Fitting a minibinder to a MerR family regulator

The site on this MerR family transcriptional regulator from Nitrospirota posed a problem of mixed chemistry. Aromatic and aliphatic side chains lay among lysines and arginines, whose charged tips favor water or acidic partners while their stems can rest against nonpolar groups. A 64-residue minibinder had to accommodate both kinds of surface.

Target sequence: MEDSIPKQLGPKEICGLLNLSHRQLDYWVLIGVVRPILEPHGKKVFKRFTDDDFYFLKEVKALTDEGFLVSKAAQKVRESWSKRIRQNGQEESAK

Starting binder: SEEDDYRPMTPADLKEIKQIIYRDVVMEVKEQNGEADPEAVQREYERRLAAYLEMVAEEEEEED

Folding the sequences together gives this model.
Amino acid sequence: MEDSIPKQLGPKEICGLLNLSHRQLDYWVLIGVVRPILEPHGKKVFKRFTDDDFYFLKEVKALTDEGFLVSKAAQKVRESWSKRIRQNGQEESAK
Amino acid sequence: SEEDDYRPMTPADLKEIKQIIYRDVVMEVKEQNGEADPEAVQREYERRLAAYLEMVAEEEEEED
Repeated sequence: MEDSIPKQLGPKEICGLLNLSHRQLDYWVLIGVVRPILEPHGKKVFKRFTDDDFYFLKEVKALTDEGFLVSKAAQKVRESWSKRIRQNGQEESAK
Repeated sequence: SEEDDYRPMTPADLKEIKQIIYRDVVMEVKEQNGEADPEAVQREYERRLAAYLEMVAEEEEEED
């Protein structure tokens, strides 16, 4: 458990790192590109993004900068990550 | 900081998000249906804009 405390990023940090506006990030969350952790505090809801969310958004941003639809970009990134996970599991089993 | 994360939406912000949603809806409708039917675009645009504004209102929480 010594290195497994996950980092969580706020919307401001995500926007700064990826050069997104807060309005654009909020819209991508609305349409389901990523599902950040939602933590209610009374009437407010805070969004917290993991490191995996950051990398996912980064890859999606790169594809949308090339002209892809955001939903298509998200699907493509999600499929790519799924393939890497399956391949890693098969290699470990072969030992 | 807490004061930077949530600020009231300005008229310029509203114009920006409308443009973002509209462009995304046009592209998505065209991809799904082969063409950007104006009525389908307008209906989906209005639906997403309303949902967006509801989300922002919950984050903003009125002070009036």

All structures and effects were computed, not determined by experiment. Each candidate was made from, and compared with, the best design so far, called the template. Mutations always refer to the binder.

At the start, the binder's first helix covered the target's Tyr27 with Ile17, Ile20, Ile21 and Asp24, while its second helix crossed the target's Asp26 and Leu30. An acidic N-terminal loop reached the target's Lys12 and Phe46.

Introducing E61W was predicted to leave binding intact. Glu61, in the second helix, only grazed the target's Lys43, and tryptophan found no lasting partner, so its large ring apparently added nothing. The template was kept.

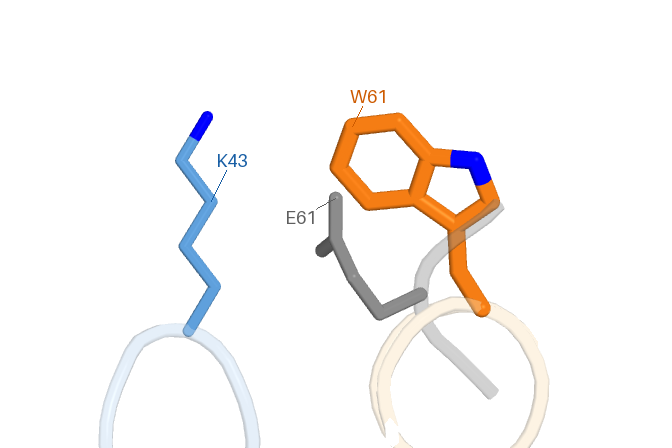
E61W near the target's Lys43, with the old side chain gray, the new one orange and target residues blue. Each close-up shows one of several predicted models, with close polar atoms joined by dashes; a bond that most other predictions lack is treated as absent in the text.

Carrying D13N+I20L+E59H, the modelled complex appeared less stable than the template's, and the binder could not be placed reliably. Asp13 and Glu59 had formed salt bridges with the target's Arg23 and Lys47, while Ile20 had lain against its Gln24 and Tyr27. Removing both acids may have hurt, but the mutations could not be separated.

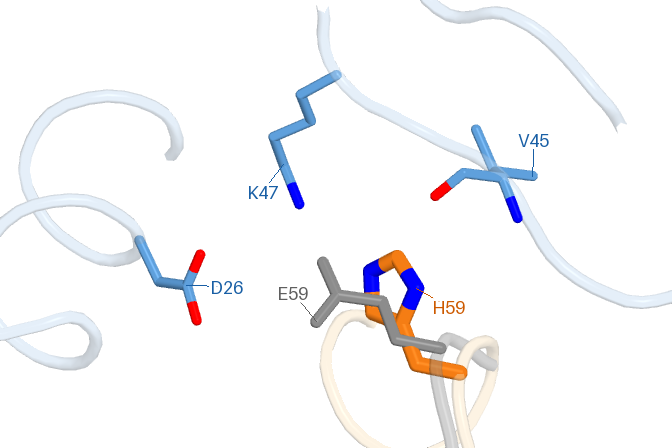
E59H with the target's Asp26, Val45 and Lys47.

For predicted binding, R7N+D24M was strongly detrimental and left the binder's placement uncertain. Asparagine removed a positive loop charge near the target's Arg23, but methionine could not be expected to reproduce Asp24's hydrogen bond to the target's Tyr27, one possible cause.

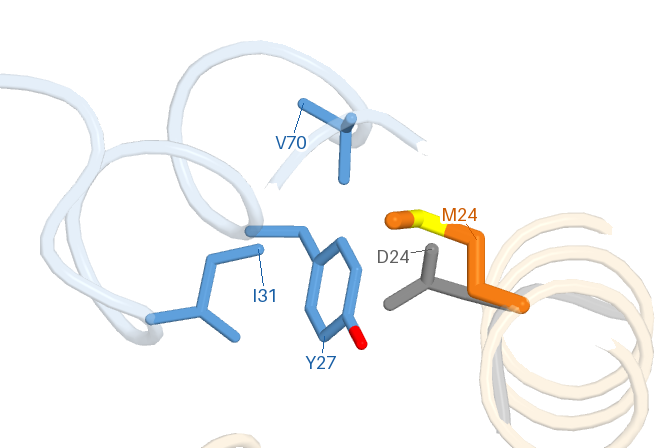
D24M, laid onto the template's pose, with the target's Tyr27, Ile31 and Val70.

When I21F+E58Q+E61L was introduced, the computed verdict was severe impairment, with no dependable binding arrangement. Glu58 and Glu61 had made little or no contact, whereas Ile21 touched the target's Tyr27. A bulky ring may have crowded that spot, although it was not tested alone.

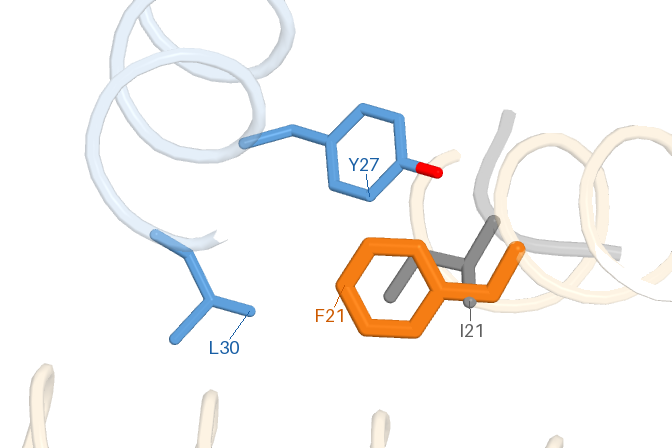
I21F with the target's Tyr27 and Leu30.

The binder was changed by Q19R, with no net effect on predicted binding. Neither side chain at this first-helix position engaged the target. The binder's Tyr6 gained contact with the target's Lys44, to no evident advantage, and the template stayed.

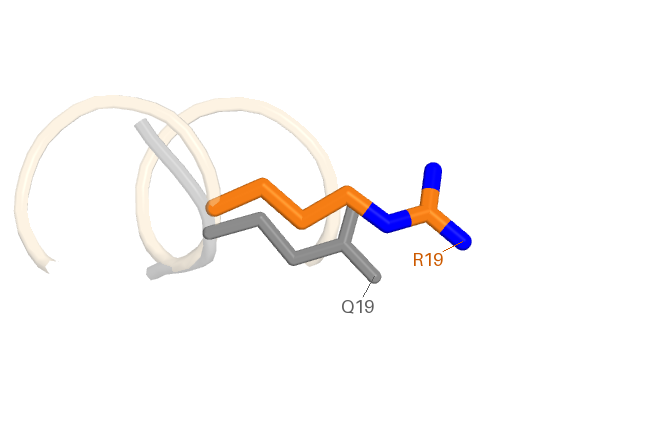
Q19R, with no target residue close enough to draw.

Modelled engagement of the target by the Y52W variant persisted unchanged. In the second helix, Tyr52 had covered the target's Asp26, Tyr27 and Leu30. Tryptophan left Leu30 and reached the target's Arg23, hydrogen bonding to its backbone, while the binder shifted and its Asp13 lost packing against that arginine. Gains and losses seemed to cancel, and the mutation was not kept.

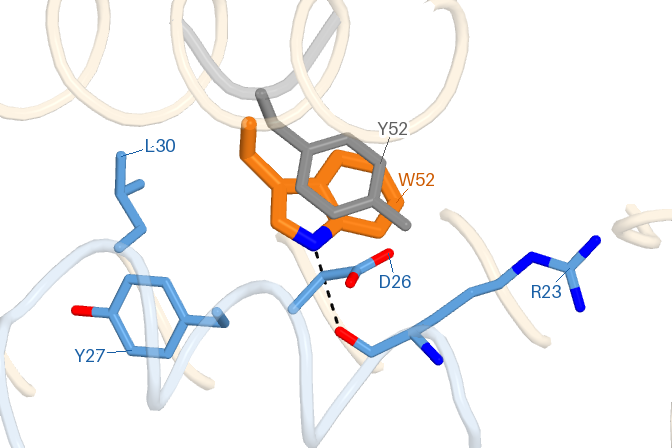
Y52W with the target's Arg23, Asp26, Tyr27 and Leu30.

Introducing M9D+D13W+D24I was predicted to lower binding sharply, and no trustworthy placement emerged. The set replaced Met9 and Asp13, both partners of the target's Arg23, and put a nonpolar side chain where Asp24 had hydrogen bonded to the target's Tyr27. Disturbing both spots at once probably cost too much.

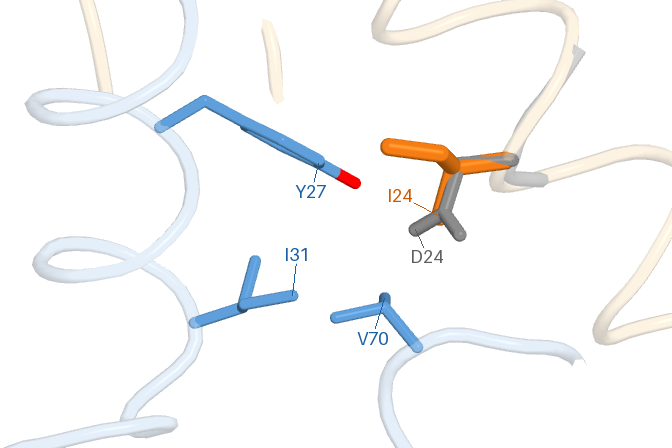
D24I, laid onto the template's pose, with the target's Tyr27, Ile31 and Val70.

Carrying E3Y+D24H+Y52F, the modelled complex appeared more stable, and this candidate became the template. Glu3 had been idle, but Tyr3 rested against the target's Arg48. His24 preserved the hydrogen bond to the target's Tyr27 and also reached its Leu69 and Val70. Phe52 kept the tyrosine's partners and added the target's Arg23. Each broadened the interface, so none could take sole credit.

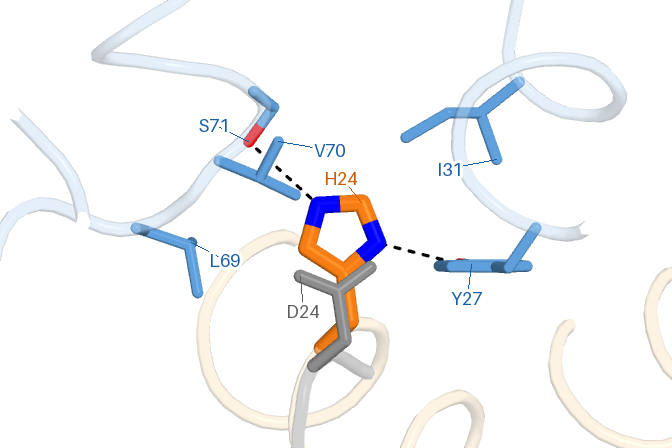
D24H with the target's Tyr27, Ile31, Leu69, Val70 and Ser71.

For predicted binding, R48H was beneficial and was carried forward. Both residues at this second-helix position hydrogen bonded to the target's Tyr27, and the binder's His24 lost touch with the target's Val70, so the contacts did not explain the gain. Histidine may have offered the bond with less flexibility and less positive charge facing a basic target.

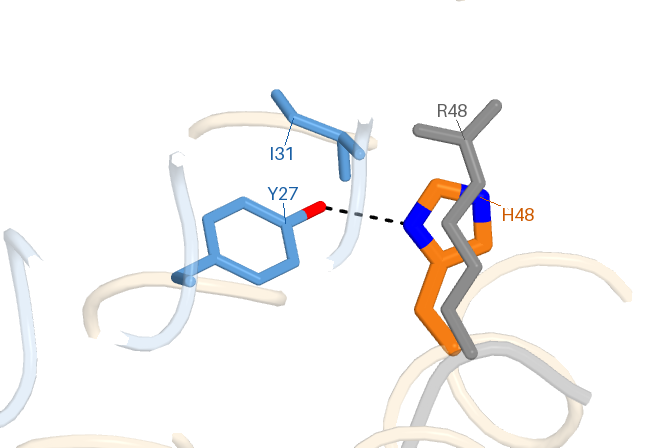
R48H with the target's Tyr27 and Ile31.

When E2D was introduced, the computed verdict was no change. Neither acid at this loop position held on to the target. Elsewhere, a salt bridge from the binder's Glu31 to the target's Lys72 appeared as one from its Glu16 to the target's Arg23 vanished. The template was retained.

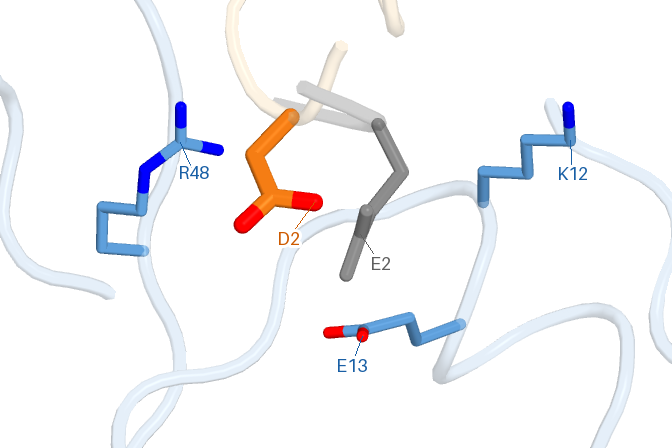
E2D with the target's Lys12, Glu13 and Arg48.

The binder was changed by Y6W, and no net effect on binding was predicted. Tyr6 had leaned on the target's Lys44, whereas tryptophan made no persistent contact. That loop interaction therefore seemed dispensable, and the template stood.

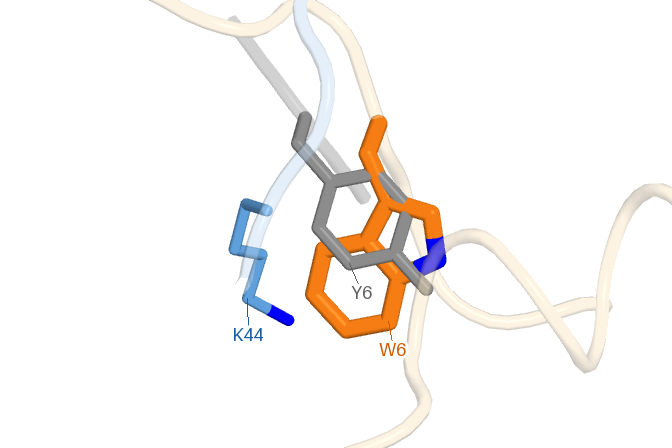
Y6W with the target's Lys44.

Predicted engagement by the E28K+E31L+F52H variant waned greatly, leaving no reliable model of the complex. Glu28 had only brushed the target, Glu31 had met its Lys72, and Phe52 had covered its Asp26, Tyr27 and Leu30. Making the binder more positive near a lysine and more polar over a leucine could both have contributed.

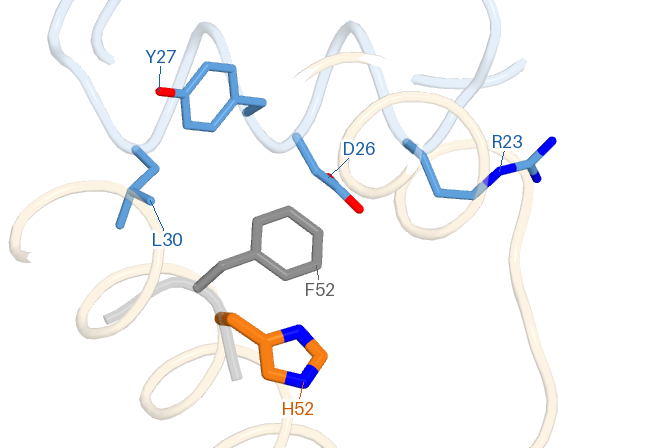
F52H, laid onto the template's pose, with the target's Arg23, Asp26, Tyr27 and Leu30.

Introducing E2P+D4Y+E62A was predicted to raise binding, giving a new template. Pro2 lightly touched the target's Gly10 and Pro11, where glutamate had made no contact. Tyr4 kept Asp4's contact with the target's Phe46 and added Lys44, while Ala62 met that lysine as well as Glu62's partner, Lys43. The binder's Tyr3, Arg7 and Met9 also gained contacts, suggesting a better seated loop, although the set removed negative charge.

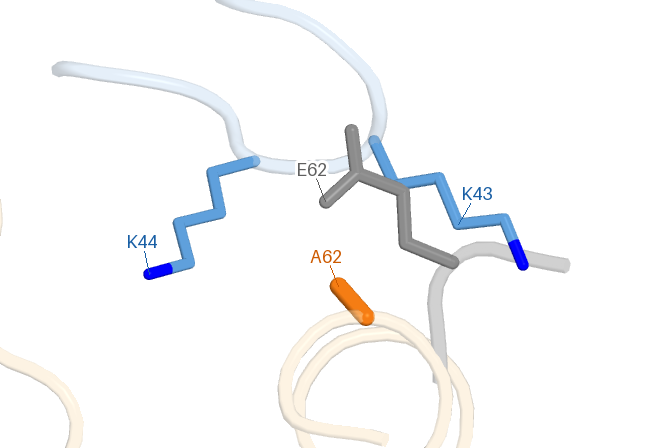
E62A, with the old binder laid onto the new pose, beside the target's Lys43 and Lys44.

Carrying M9F+M27L, the modelled complex appeared more stable still, and both mutations entered the template. The partners did not change: position 9 lay against the target's Arg23 and position 27, in the first helix, against its Leu69. An aromatic face suits arginine, and leucine is less flexible than methionine, but these remained only possible reasons.

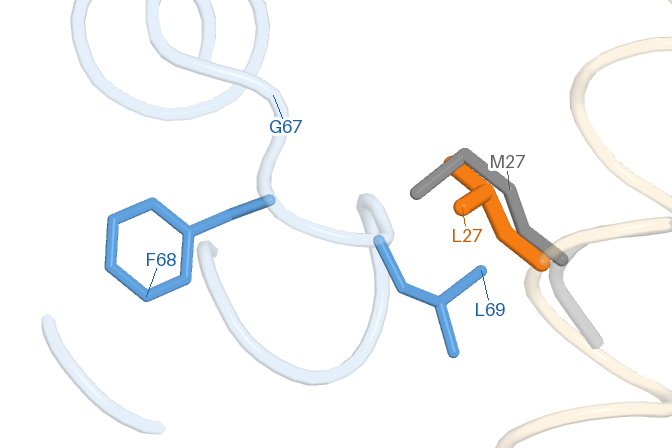
M27L with the target's Gly67, Phe68 and Leu69.

For predicted binding, Y4F+F9Y+R23Q was strongly detrimental. Phe4 kept the target's Phe46 but lost its Lys44, and Tyr9 stayed against the target's Arg23. The binder's own residue 23 made no steady contact in either form. The binder's Ser1 and Arg7 lost their holds, so a loosened loop may have outweighed new contacts along the second helix.

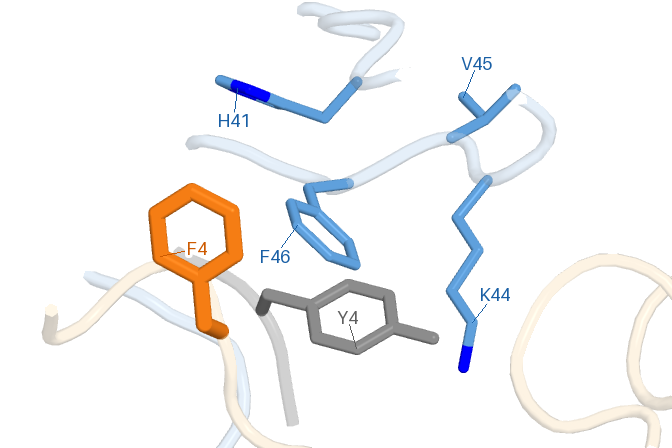
Y4F with the target's His41, Lys44, Val45 and Phe46.

When Y4H+F52Y was introduced, the computed verdict was impairment. His4 gave up the target's Lys44 and Phe46, and neighboring Tyr3 lost its backbone hydrogen bond to the target's Lys47. Tyr52 kept all of phenylalanine's partners, which made the loop the likelier source of the loss.

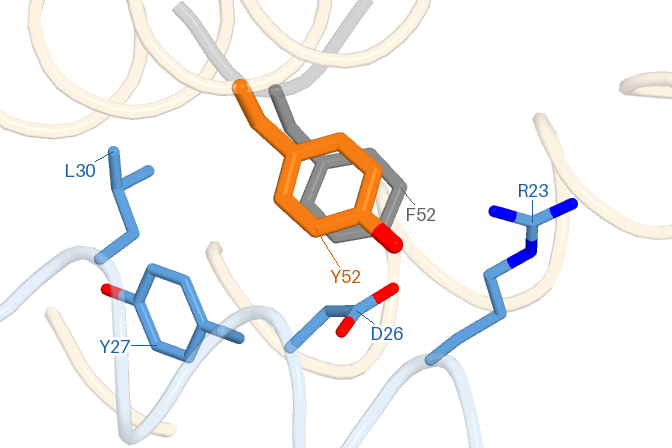
F52Y with the target's Arg23, Asp26, Tyr27 and Leu30.

The binder was changed by R7Q+F9Y+E63Q, and marked impairment of binding was predicted. Positions 7 and 9 kept their contacts around the target's His22 and Arg23, but Gln63 still touched the target's Lys44 without Glu63's salt bridge. The binder's Ser1 and Tyr3 also lost contacts. F9Y had now appeared in two poor candidates, though never alone.

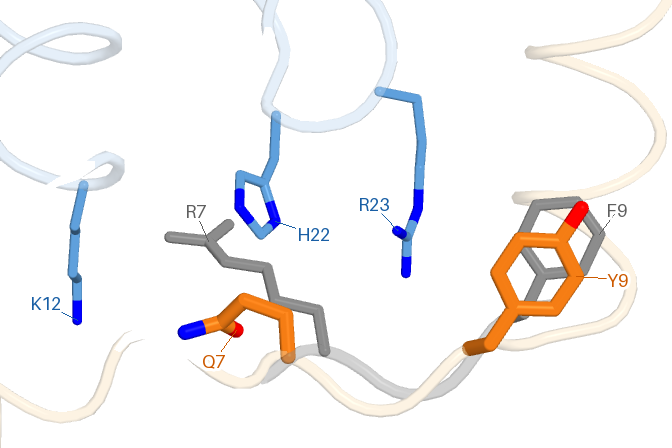
R7Q and F9Y with the target's Lys12, His22 and Arg23.

Modelled engagement by the H48R variant waned. Arginine still hydrogen bonded to the target's Tyr27, and contacts elsewhere were both gained and lost, offering no clear explanation. This reversal nevertheless confirmed the computed preference for histidine in a second background.

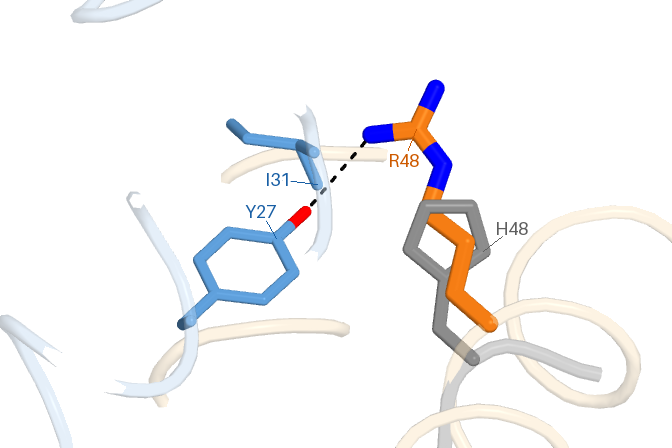
H48R with the target's Tyr27 and Ile31.

Introducing P2Y+D5Y+F9L was predicted to lower binding greatly. Tyr2 and Leu9 lacked the contacts of the residues they replaced. Asp5 had sat against the target's Pro11 and Lys12, with a backbone hydrogen bond to His22, but Tyr5 met the target's Lys44 instead. The binder shifted and its Tyr3 lost contacts, suggesting that extra aromatic rings could not replace a fitted loop.

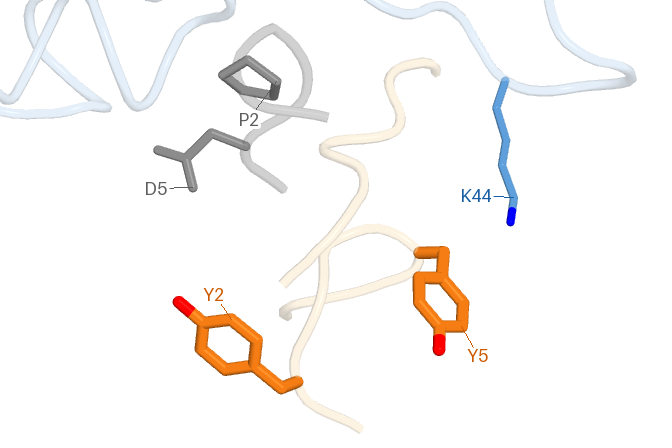
P2Y and D5Y, with the old binder laid onto the new pose, beside the target's Lys44.

The best design thus combined E3Y+D24H+Y52F, R48H, E2P+D4Y+E62A and M9F+M27L. It was predicted to bind far better than the starting binder, with a confidently modelled interface.

Final binder: SPYYDYRPFTPADLKEIKQIIYRHVVLEVKEQNGEADPEAVQREYERHLAAFLEMVAEEEEAED

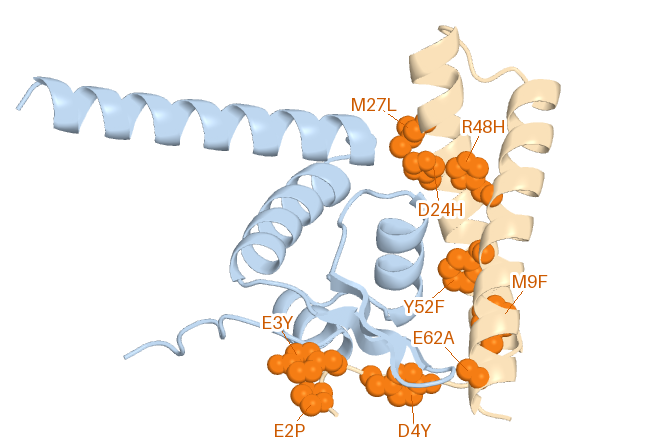
The final complex, with the target pale blue, the binder pale orange and side chains that differ from the start as orange spheres.

The predictions favored enclosing the target's Tyr27 with aliphatic residues at binder positions 17, 20 and 21, histidine at 24, a hydrogen-bonding histidine at 48 and a large aromatic ring at 52. The target's Arg23 was served by the binder's Phe9 and Asp13, and its Leu69 by the binder's Leu27. In the loop, tyrosines at 3 and 4 suited the surface around the target's Phe46, with Asp5 beside its Lys12. Acids at binder positions 31 and 63 supplied salt bridges to the target's Lys72 and Lys44.

The predictions argued against arginine at binder position 48 and showed no reward for larger side chains at 6, 19 or 61. Less certainly, because these changes came in groups, they disfavored nonpolar residues at 24, tyrosine or leucine at 9, replacing Tyr4 or Asp5, and removing acids that formed salt bridges in the final complex.